Engineer: The surface in question is a patch of strands and adjoining loops on an Actinomycetes alpha-amylase, and the binder modelled over it is an antibody Fv.

The target, possibly a single domain of the enzyme: MAGEYTLAASAPAFRPAALPVTVQAARETRQDVELAGGAVLRGTVRAGGGRPVEDARVTLLDAAGNVVDTLTTGGDGTFRFVDLSSGEYTVIAAGYPPVATVLQVAGGGRTERDLQLGHED

The starting Fv: VH: EVQLVQSGAEVKKPGESLKISCKGSGYTFTDYLIGWVRQMPGKGLEWMGDIRPDNSKITYSEKFKVQVTISADKSISTAYLQWSSLKASDTAMYYCARIVAGKKERLFGYFDYWGQGTLVTVSS VL: DIVMTQTPLSLSVTPGQPASISCRSSQSSPNPFGIILVHWYLQKPGQSPQLLIYKTSLRASGVPDRFSGSGSGTDFTLKISRVEAEDVGVYYCSQDSNNRFTFGQGTKVEIK

Predicted complex (target, then binder):
């Protein structure tokens, strides 16, 4: 079954990829496929002692102020937004007082930002 | 590239009507709000209201909502500010400005581009 | 309404020296997030206002890095690290955290 084929691969949080491959008769053909992911923004919500905050609500706004996504931090205080377009975002963590930060996300890049909830002092 | 061009200065008498315009260019007009800001002689800036041109949703400042009408014609990328009966106290500079804000909810809006201003003078 | 109070209302600065302008809100924001983001405008003599700082800390396109914004809660600050002659004008802060824009009274910056 020699000939030309199209190899397609997909995975969660990655764009599908397709590329041509040529198969030779009676030989094994190997082809690695790299999947491109959307941009990722991650970080940790911390209280005034630097301790991670579990179950903190984190809201992501785009440059125009539209809500893109909302999630709750895990047991380690982490949050992760995936499959983002490049651009400016605002990240808001709920708290007393709540905090907000604005940042740029590069295309296909990984951005890390820790959010410090306000101090009691 | 982004431009907001306002209609020219106006000299009016009390009781006259007036409609001033703000034409946007260099961007997709329906993607942004247009706001109107008054500056009385020697005074600060006052937001009068704004319009979302894609659905004609208007938000008025409480102070101005019975004094003026805000409108837009998206087919010609133009917003309007209109008085049915001018008073001498309406003498001011009027700016239009493009507002960046959320489409579904207006959150954290700000004015990123401003028109040149329209001076309105109302005197007997 | 959320009242934005600027201090000082007038500031006379020697060229090359720093300047700082405060903007305080009368209350916390009623929006679901409880957040106020403040924007700053400069109106140079005889000109329209122009955006300087947005979302508290971001410089608008073409704004020199001697301008910086900061703040949280109800207290916000604009800083000019070294005032230049072209920085003369009236500075206004604003907010729109409750669907009603309000401006501070303005701070006039002059060179002495």
């Amino acid at each position: 079954m020699a000939g030309e084929y199209t190899l397609a691969a997909s995975a969660p949080a990655f764009r599908p990829a397709a590329l041509p491959v040529t198969v030779q008769a009676a030989r094994e053909t190997r082809q690695d496929v790299e999947l491109a992911g959307g941009a990722v923004l991650r970080g940790t919500v911390r209280a005034g002692g630097g301790r991670p905050v579990e179950d903190a609500r984190v809201t992501l706004l785009d440059a125009a102020g539209n809500v893109v996504d909302t999630l709750t931090t895990g047991g380690d205080g982490t949050f992760r937004f995936v499959d983002l377009s490049s651009g400016e975002y605002t990240v808001i963590a709920a708290g007393y007082p709540p905090v907000a930060t604005v940042l740029q996300v590069a295309g296909g890049g990984r951005t890390e930002r820790d959010l410090q909830l306000g101090h009691e002092d | 590239e982004v431009q907001l061009v306002q209609s020219g200065a106006e000299v009016k008498k009390p009781g006259e009507s007036l409609k001033i315009s703000c034409k946007g260019s260099g961007y997709t007009f329906t993607d942004y709000l247009i706001g109107w800001v008054r500056q009385m002689p020697g005074k600060g800036l006052e937001w009068m209201g704004d319009i979302r041109p894609d659905n004609s949703k208007i938000t008025y400042s409480e102070k101005f909502k019975v004094q003026v009408t805000i409108s837009a014609d998206k087919s010609i990328s133009t917003a309007y500010l209109q008085w049915s009966s001018l008073k001498a106290s309406d003498t001011a500079m009027y700016y239009c400005a493009r507002i960046v804000a959320g489409k579904k909810e207006r959150l954290f809006g700000y004015f990123d581009y401003w028109g040149q201003g329209t001076l309105v003078t109302v005197s007997s | 309404d959320i009242v934005m109070t600027q201090t000082p209302l007038s500031l006379s600065v020697t060229p090359g020296q720093p300047a700082s302008i405060s903007c305080r809100s009368s209350q916390s924001s009623p929006n679901p997030f409880g957040i106020i983001l403040v924007h700053w405008y400069l109106q140079k003599p005889g000109q329209s206002p122009q955006l300087l700082i947005y979302k508290t800390s971001l410089r608008a396109s073409g704004v020199p890095d001697r301008f910086s914004g900061s703040g949280s809660g109800t207290d916000f600050t604009l800083k000019i690290s070294r005032v230049e002659a072209e920085d003369v004008g009236v500075y206004y802060c604003s907010q729109d955290s409750n669907n009603r824009f309000t401006f501070g009274q303005g701070t006039k910056v002059e060179i002495k």

Analyst: I use HC and LC for the antibody's heavy and light chains, each numbered sequentially. Every structure here is predicted, and every effect comes from comparing computed interfaces, with nothing measured.

Engineer: What does HC p.Leu107Phe do in CDR-H3?

Analyst: The starting Fv has no reliable placement on the target, so the leucine's contacts are unknown. The mutation is computed to be favorable, and this design becomes the incumbent, the one later mutations build on. The phenylalanine only grazes target Gly65 and Val67. A larger ring may help seat the loop, though such light contact explains little.

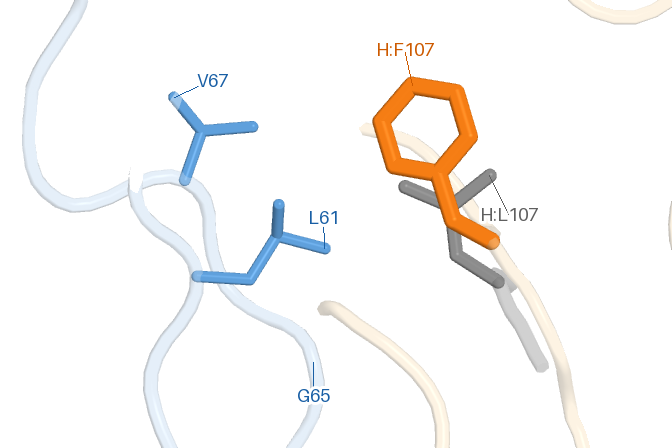
HC p.Leu107Phe, with the old side chain in gray, the new one in orange, and target Leu61, Gly65 and Val67 in blue. Dashes in these pictures mark polar contacts in a single prediction; the discussion ignores those that don't recur across predictions.

Engineer: And LC p.Ile35Trp, in CDR-L1?

Analyst: The isoleucine rests against target Pro98, Val99 and Ala100. The design underperforms in silico and is dropped. It has no dependable pose, perhaps because an indole is too bulky for a spot that suits a compact, branched side chain.

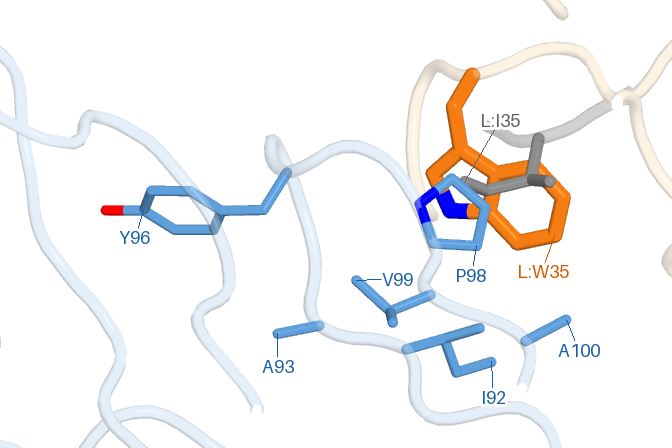
LC p.Ile35Trp, with target residues including Ile92, Pro98, Val99 and Ala100.

Engineer: What about LC p.Lys55Trp, in CDR-L2?

Analyst: On the target, this lysine forms a salt bridge with Glu88, hydrogen-bonds to the Ala63 backbone and lies against Val102. The modelled interface deteriorates sharply, so lysine stays. The variant cannot be placed reliably. Tryptophan offers nonpolar surface but no charge, and probably cannot replace those polar links.

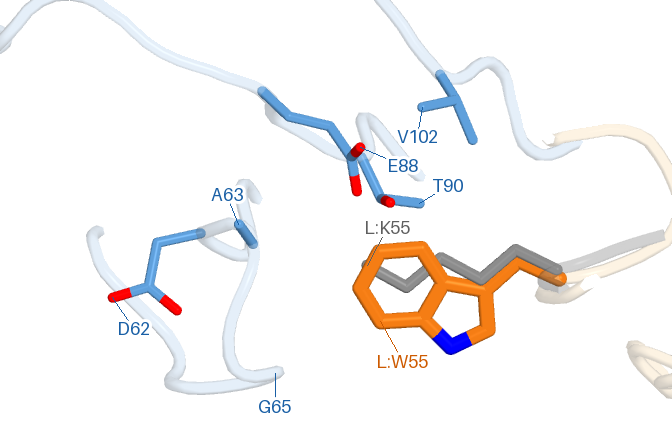
LC p.Lys55Trp laid onto the earlier design's pose, with target residues including Ala63, Glu88 and Val102.

Engineer: How does the framework mutation LC p.Tyr54Arg fare?

Analyst: The tyrosine leans on target Glu88 and hydrogen-bonds to it. The prediction is essentially unchanged, and the incumbent stands. Arginine makes a salt bridge with the same glutamate, apparently trading one polar interaction for another of similar worth.

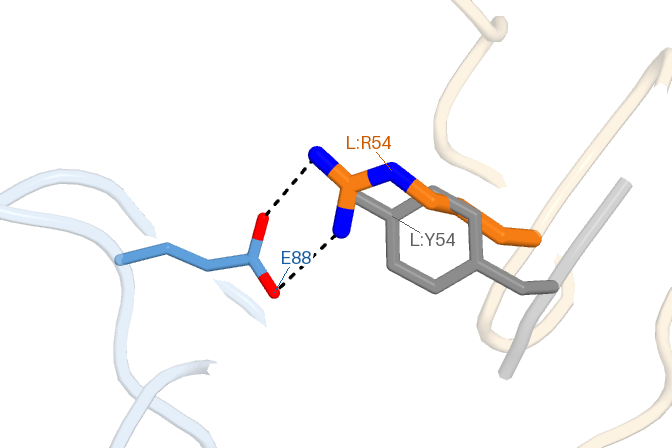
LC p.Tyr54Arg beside target Glu88.

Engineer: And LC p.Leu37Arg, in CDR-L1?

Analyst: The leucine just brushes target Ala100. The mutation is predicted to destabilize the complex greatly and is discarded. No trustworthy pose emerges. Losing so faint a contact hardly accounts for that, but a long, charged side chain may be hard to accommodate beside a nonpolar strand.

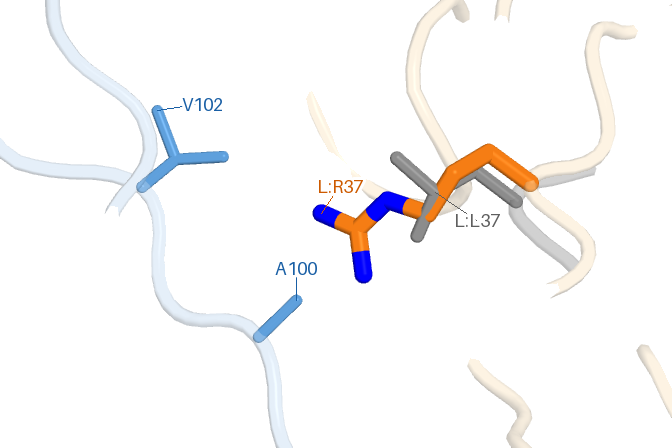
LC p.Leu37Arg with target Ala100 and Val102.

Engineer: What happens with HC p.Phe108Leu, in CDR-H3?

Analyst: The ring sits against target Leu61 and Ile92. The change is computed to be unfavorable, so phenylalanine remains. The Fv's placement becomes uncertain, which suggests that hydrophobicity alone is insufficient and that the ring's size or flat shape matters.

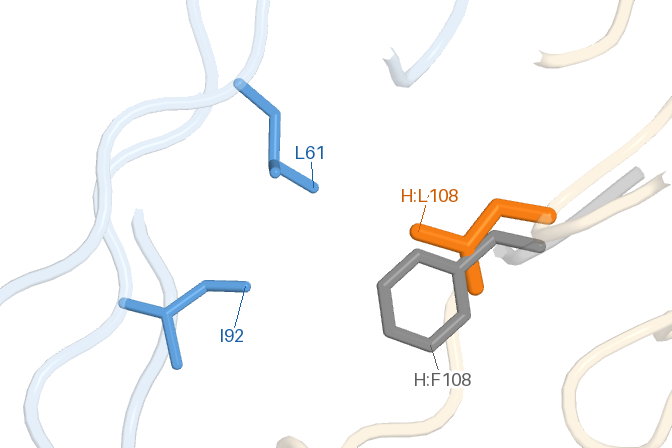
HC p.Phe108Leu with target Leu61 and Ile92.

Engineer: What of LC p.Tyr54Phe?

Analyst: The incumbent still has the tyrosine, touching and hydrogen-bonding to target Glu88. This design underperforms badly in silico and is set aside, with no reliable pose. Phenylalanine lacks only the hydroxyl, whereas arginine is tolerated without the ring, so the position seems to need a polar partner for that carboxylate.

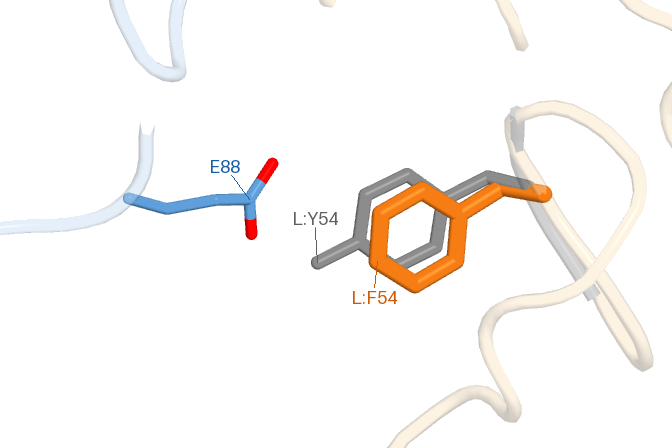
LC p.Tyr54Phe beside target Glu88.

Engineer: And LC p.Pro32Ile, in CDR-L1?

Analyst: The proline has no persistent contact with the target. The computed effect is neutral, and the mutation is not kept. Isoleucine makes no lasting contact either, and the loop appears to tolerate losing proline's rigidity.

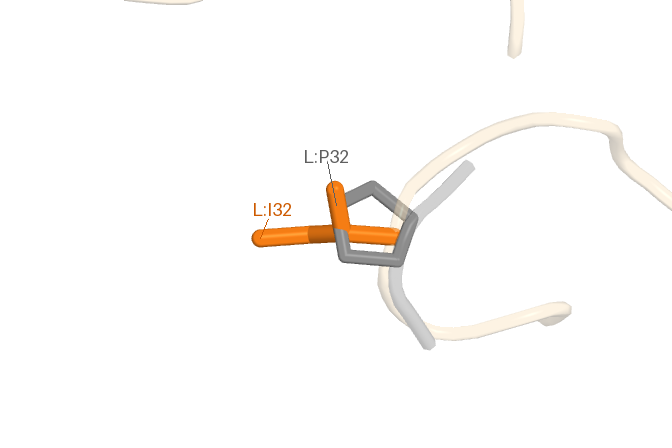
LC p.Pro32Ile, with no target residue near enough to draw.

Engineer: What does LC p.Ser57Ile do in CDR-L2?

Analyst: The serine does not steadily engage the target. The design comes out about level in silico, so serine stays. Isoleucine does reach target Val102, but LC Lys55 already touches that valine, so further coverage may add little.

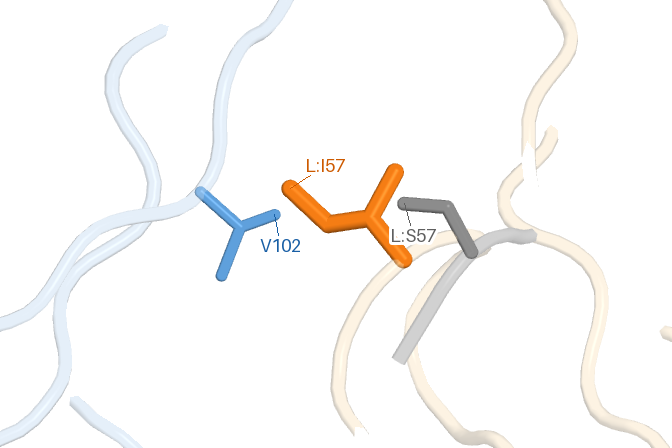
LC p.Ser57Ile beside target Val102.

Engineer: How about HC p.Asp54Glu + LC p.Tyr54Arg + LC p.Asp96Leu?

Analyst: The aspartates, in CDR-H2 and CDR-L3 respectively, have no consistent target contact, while the tyrosine hydrogen-bonds to target Glu88. The combination outperforms the incumbent in silico, and all three mutations carry forward.

LC Arg54 forms a salt bridge with target Glu88, while HC Glu54 and LC Leu96 find no steady partner on the target. Elsewhere, HC Phe107 gains target Ile92, HC Phe108 exchanges that residue for target Gly65, and LC Pro32 gains a backbone hydrogen bond with target Gly95. LC Phe33 loses target Thr59 and Ile92. Since the arginine alone is neutral, this result credits no single mutation.

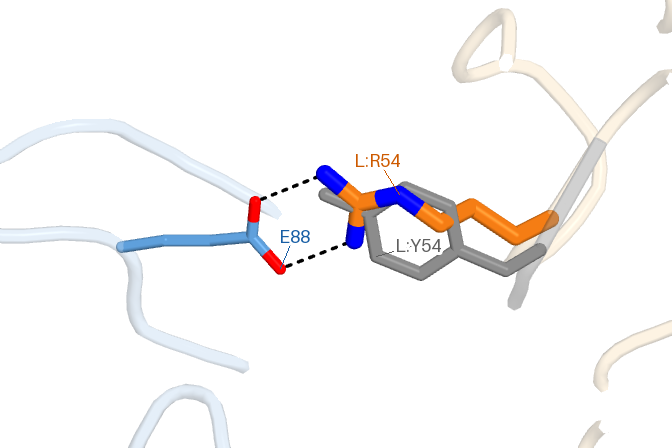
LC p.Tyr54Arg within the combined design, beside target Glu88.

Engineer: What comes of HC p.Phe108Thr?

Analyst: The ring now lies against target Leu61 and Gly65. The mutation is computed to be strongly unfavorable, and the incumbent holds. No credible pose remains. Threonine is smaller and more polar than leucine, and both results fit a need for a broad nonpolar side chain here.

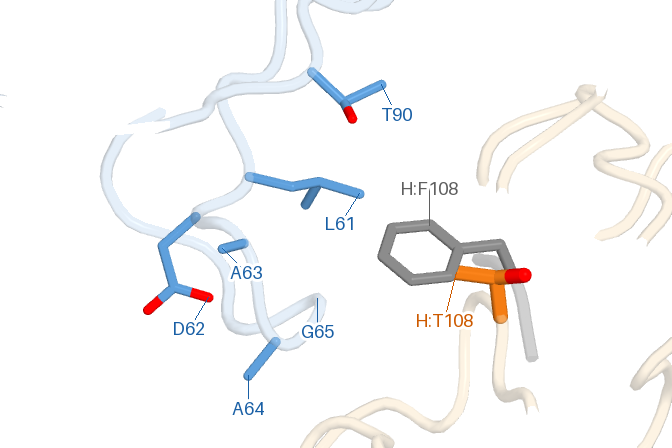
HC p.Phe108Thr with target Leu61 through Gly65, and Thr90.

Engineer: And the reversion, LC p.Arg54Tyr?

Analyst: The arginine pairs with the charge of target Glu88. The modelled interface deteriorates, so arginine is retained. Tyrosine recovers its hydrogen bond and packing with the glutamate, but LC Pro32 loses its contacts with target Gly95 and Tyr96, including the backbone hydrogen bond. This isolates a contribution from arginine in this background. Given its earlier neutrality, its advantage seems to depend on one or both aspartate replacements.

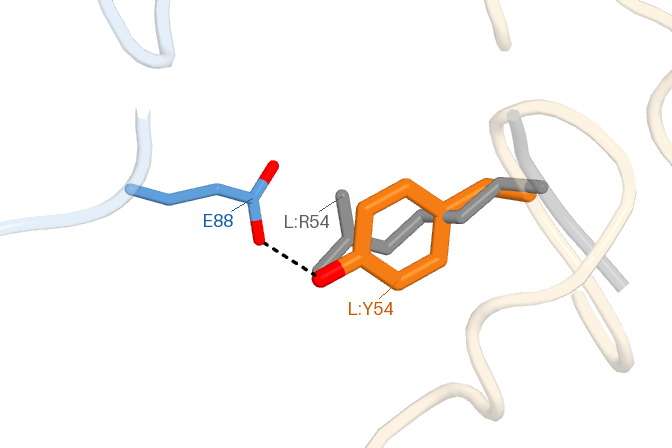
LC p.Arg54Tyr beside target Glu88.

Engineer: What about HC p.Gly102Asn + LC p.Ser29Met + LC p.Ile35Leu?

Analyst: The CDR-H3 glycine shares a backbone hydrogen bond with target Ala64. In CDR-L1, the serine skims target Tyr96 and Pro98, and the isoleucine nestles against target Ile92, Pro98, Val99 and Ala100. The set is predicted to destabilize the complex severely and is dropped. Its pose is unresolved. Asparagine might distort a turn that suits glycine, or leucine's different branching might spoil the fit, but the effects cannot be separated.

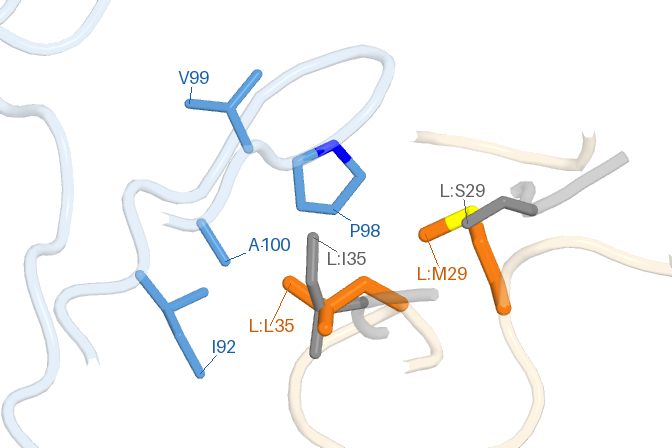
LC p.Ile35Leu + LC p.Ser29Met, with target Ile92, Pro98, Val99 and Ala100.

Engineer: How does HC p.Gly109Ser fare, in CDR-H3?

Analyst: The glycine makes no sustained target contact. The modelled interface improves, and this becomes the incumbent. Serine has no steady contact either, but the pose shifts. HC Phe108 regains target Ile92, and LC Phe33 settles onto target Thr59 and Leu61. In exchange, HC Phe107 leaves target Ile92, HC Phe108 leaves target Gly65, and LC Pro32 loses its hydrogen bond with target Gly95. The benefit is probably indirect, perhaps because serine restricts the loop's shape.

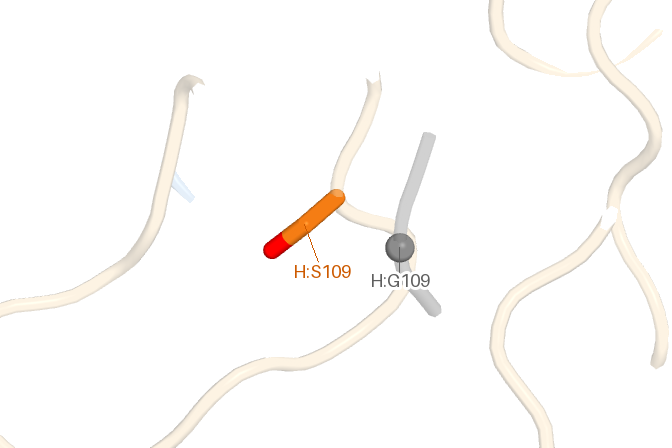
HC p.Gly109Ser, with no target residue close enough to show.

Engineer: And HC p.Lys57Asp, in CDR-H2?

Analyst: The lysine has no stable partner on the target. The prediction hardly moves, and the incumbent stays. Aspartate finds no partner either, so the charge at this position seems to matter little.

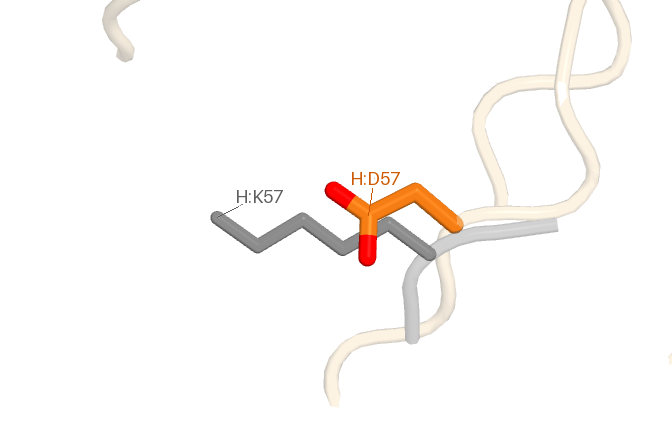
HC p.Lys57Asp, with no target residue within drawing range.

Engineer: Which design is best overall?

Analyst: The one carrying HC p.Asp54Glu + HC p.Leu107Phe + HC p.Gly109Ser + LC p.Tyr54Arg + LC p.Asp96Leu. It far outperforms the starting Fv in silico, though confidence in its predicted interface is only moderate.

Its sequence: VH: EVQLVQSGAEVKKPGESLKISCKGSGYTFTDYLIGWVRQMPGKGLEWMGDIRPENSKITYSEKFKVQVTISADKSISTAYLQWSSLKASDTAMYYCARIVAGKKERFFSYFDYWGQGTLVTVSS VL: DIVMTQTPLSLSVTPGQPASISCRSSQSSPNPFGIILVHWYLQKPGQSPQLLIRKTSLRASGVPDRFSGSGSGTDFTLKISRVEAEDVGVYYCSQLSNNRFTFGQGTKVEIK

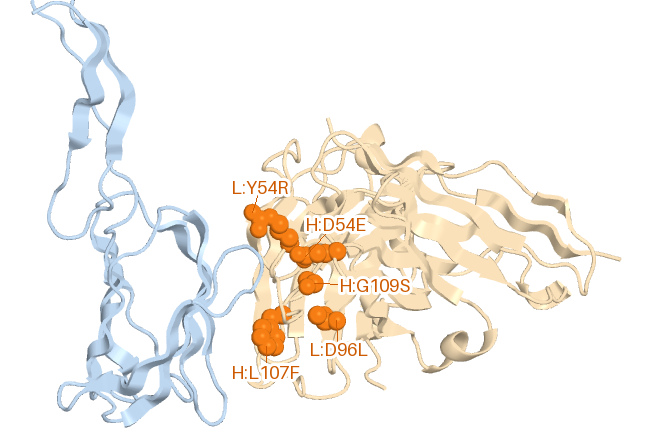
The whole final complex, with the target in pale blue, the binder in pale orange, and side chains that differ from the start as orange spheres.

Engineer: So what does this target want from a binder?

Analyst: The predictions favor aromatic rings around target Leu61. HC Phe107, HC Phe108 and LC Phe33 all touch it, and between them cover target Thr59, Val67 and Ile92. Compact nonpolar side chains fill out the interface, with LC Ile35 on target Pro98 through Ala100, LC Leu58 on target Val102, and HC Val100 on target Ala64.

They also favor positive charge at target Glu88, supplied by LC Lys55 and LC Arg54. The nearby target loop takes hydrogen bonds at Ala63 from LC Lys55, at Ala64 from HC Gly102, and at Asn66 from HC Lys103. Serine is preferred to glycine at HC position 109, probably for loop shape. Several of these positions are never varied alone, so their roles rest mainly on the modelled contacts.

The predictions argue against shrinking HC Phe108, putting tryptophan at LC position 35 or 55, placing arginine at LC position 37, or leaving LC position 54 without a polar group for target Glu88.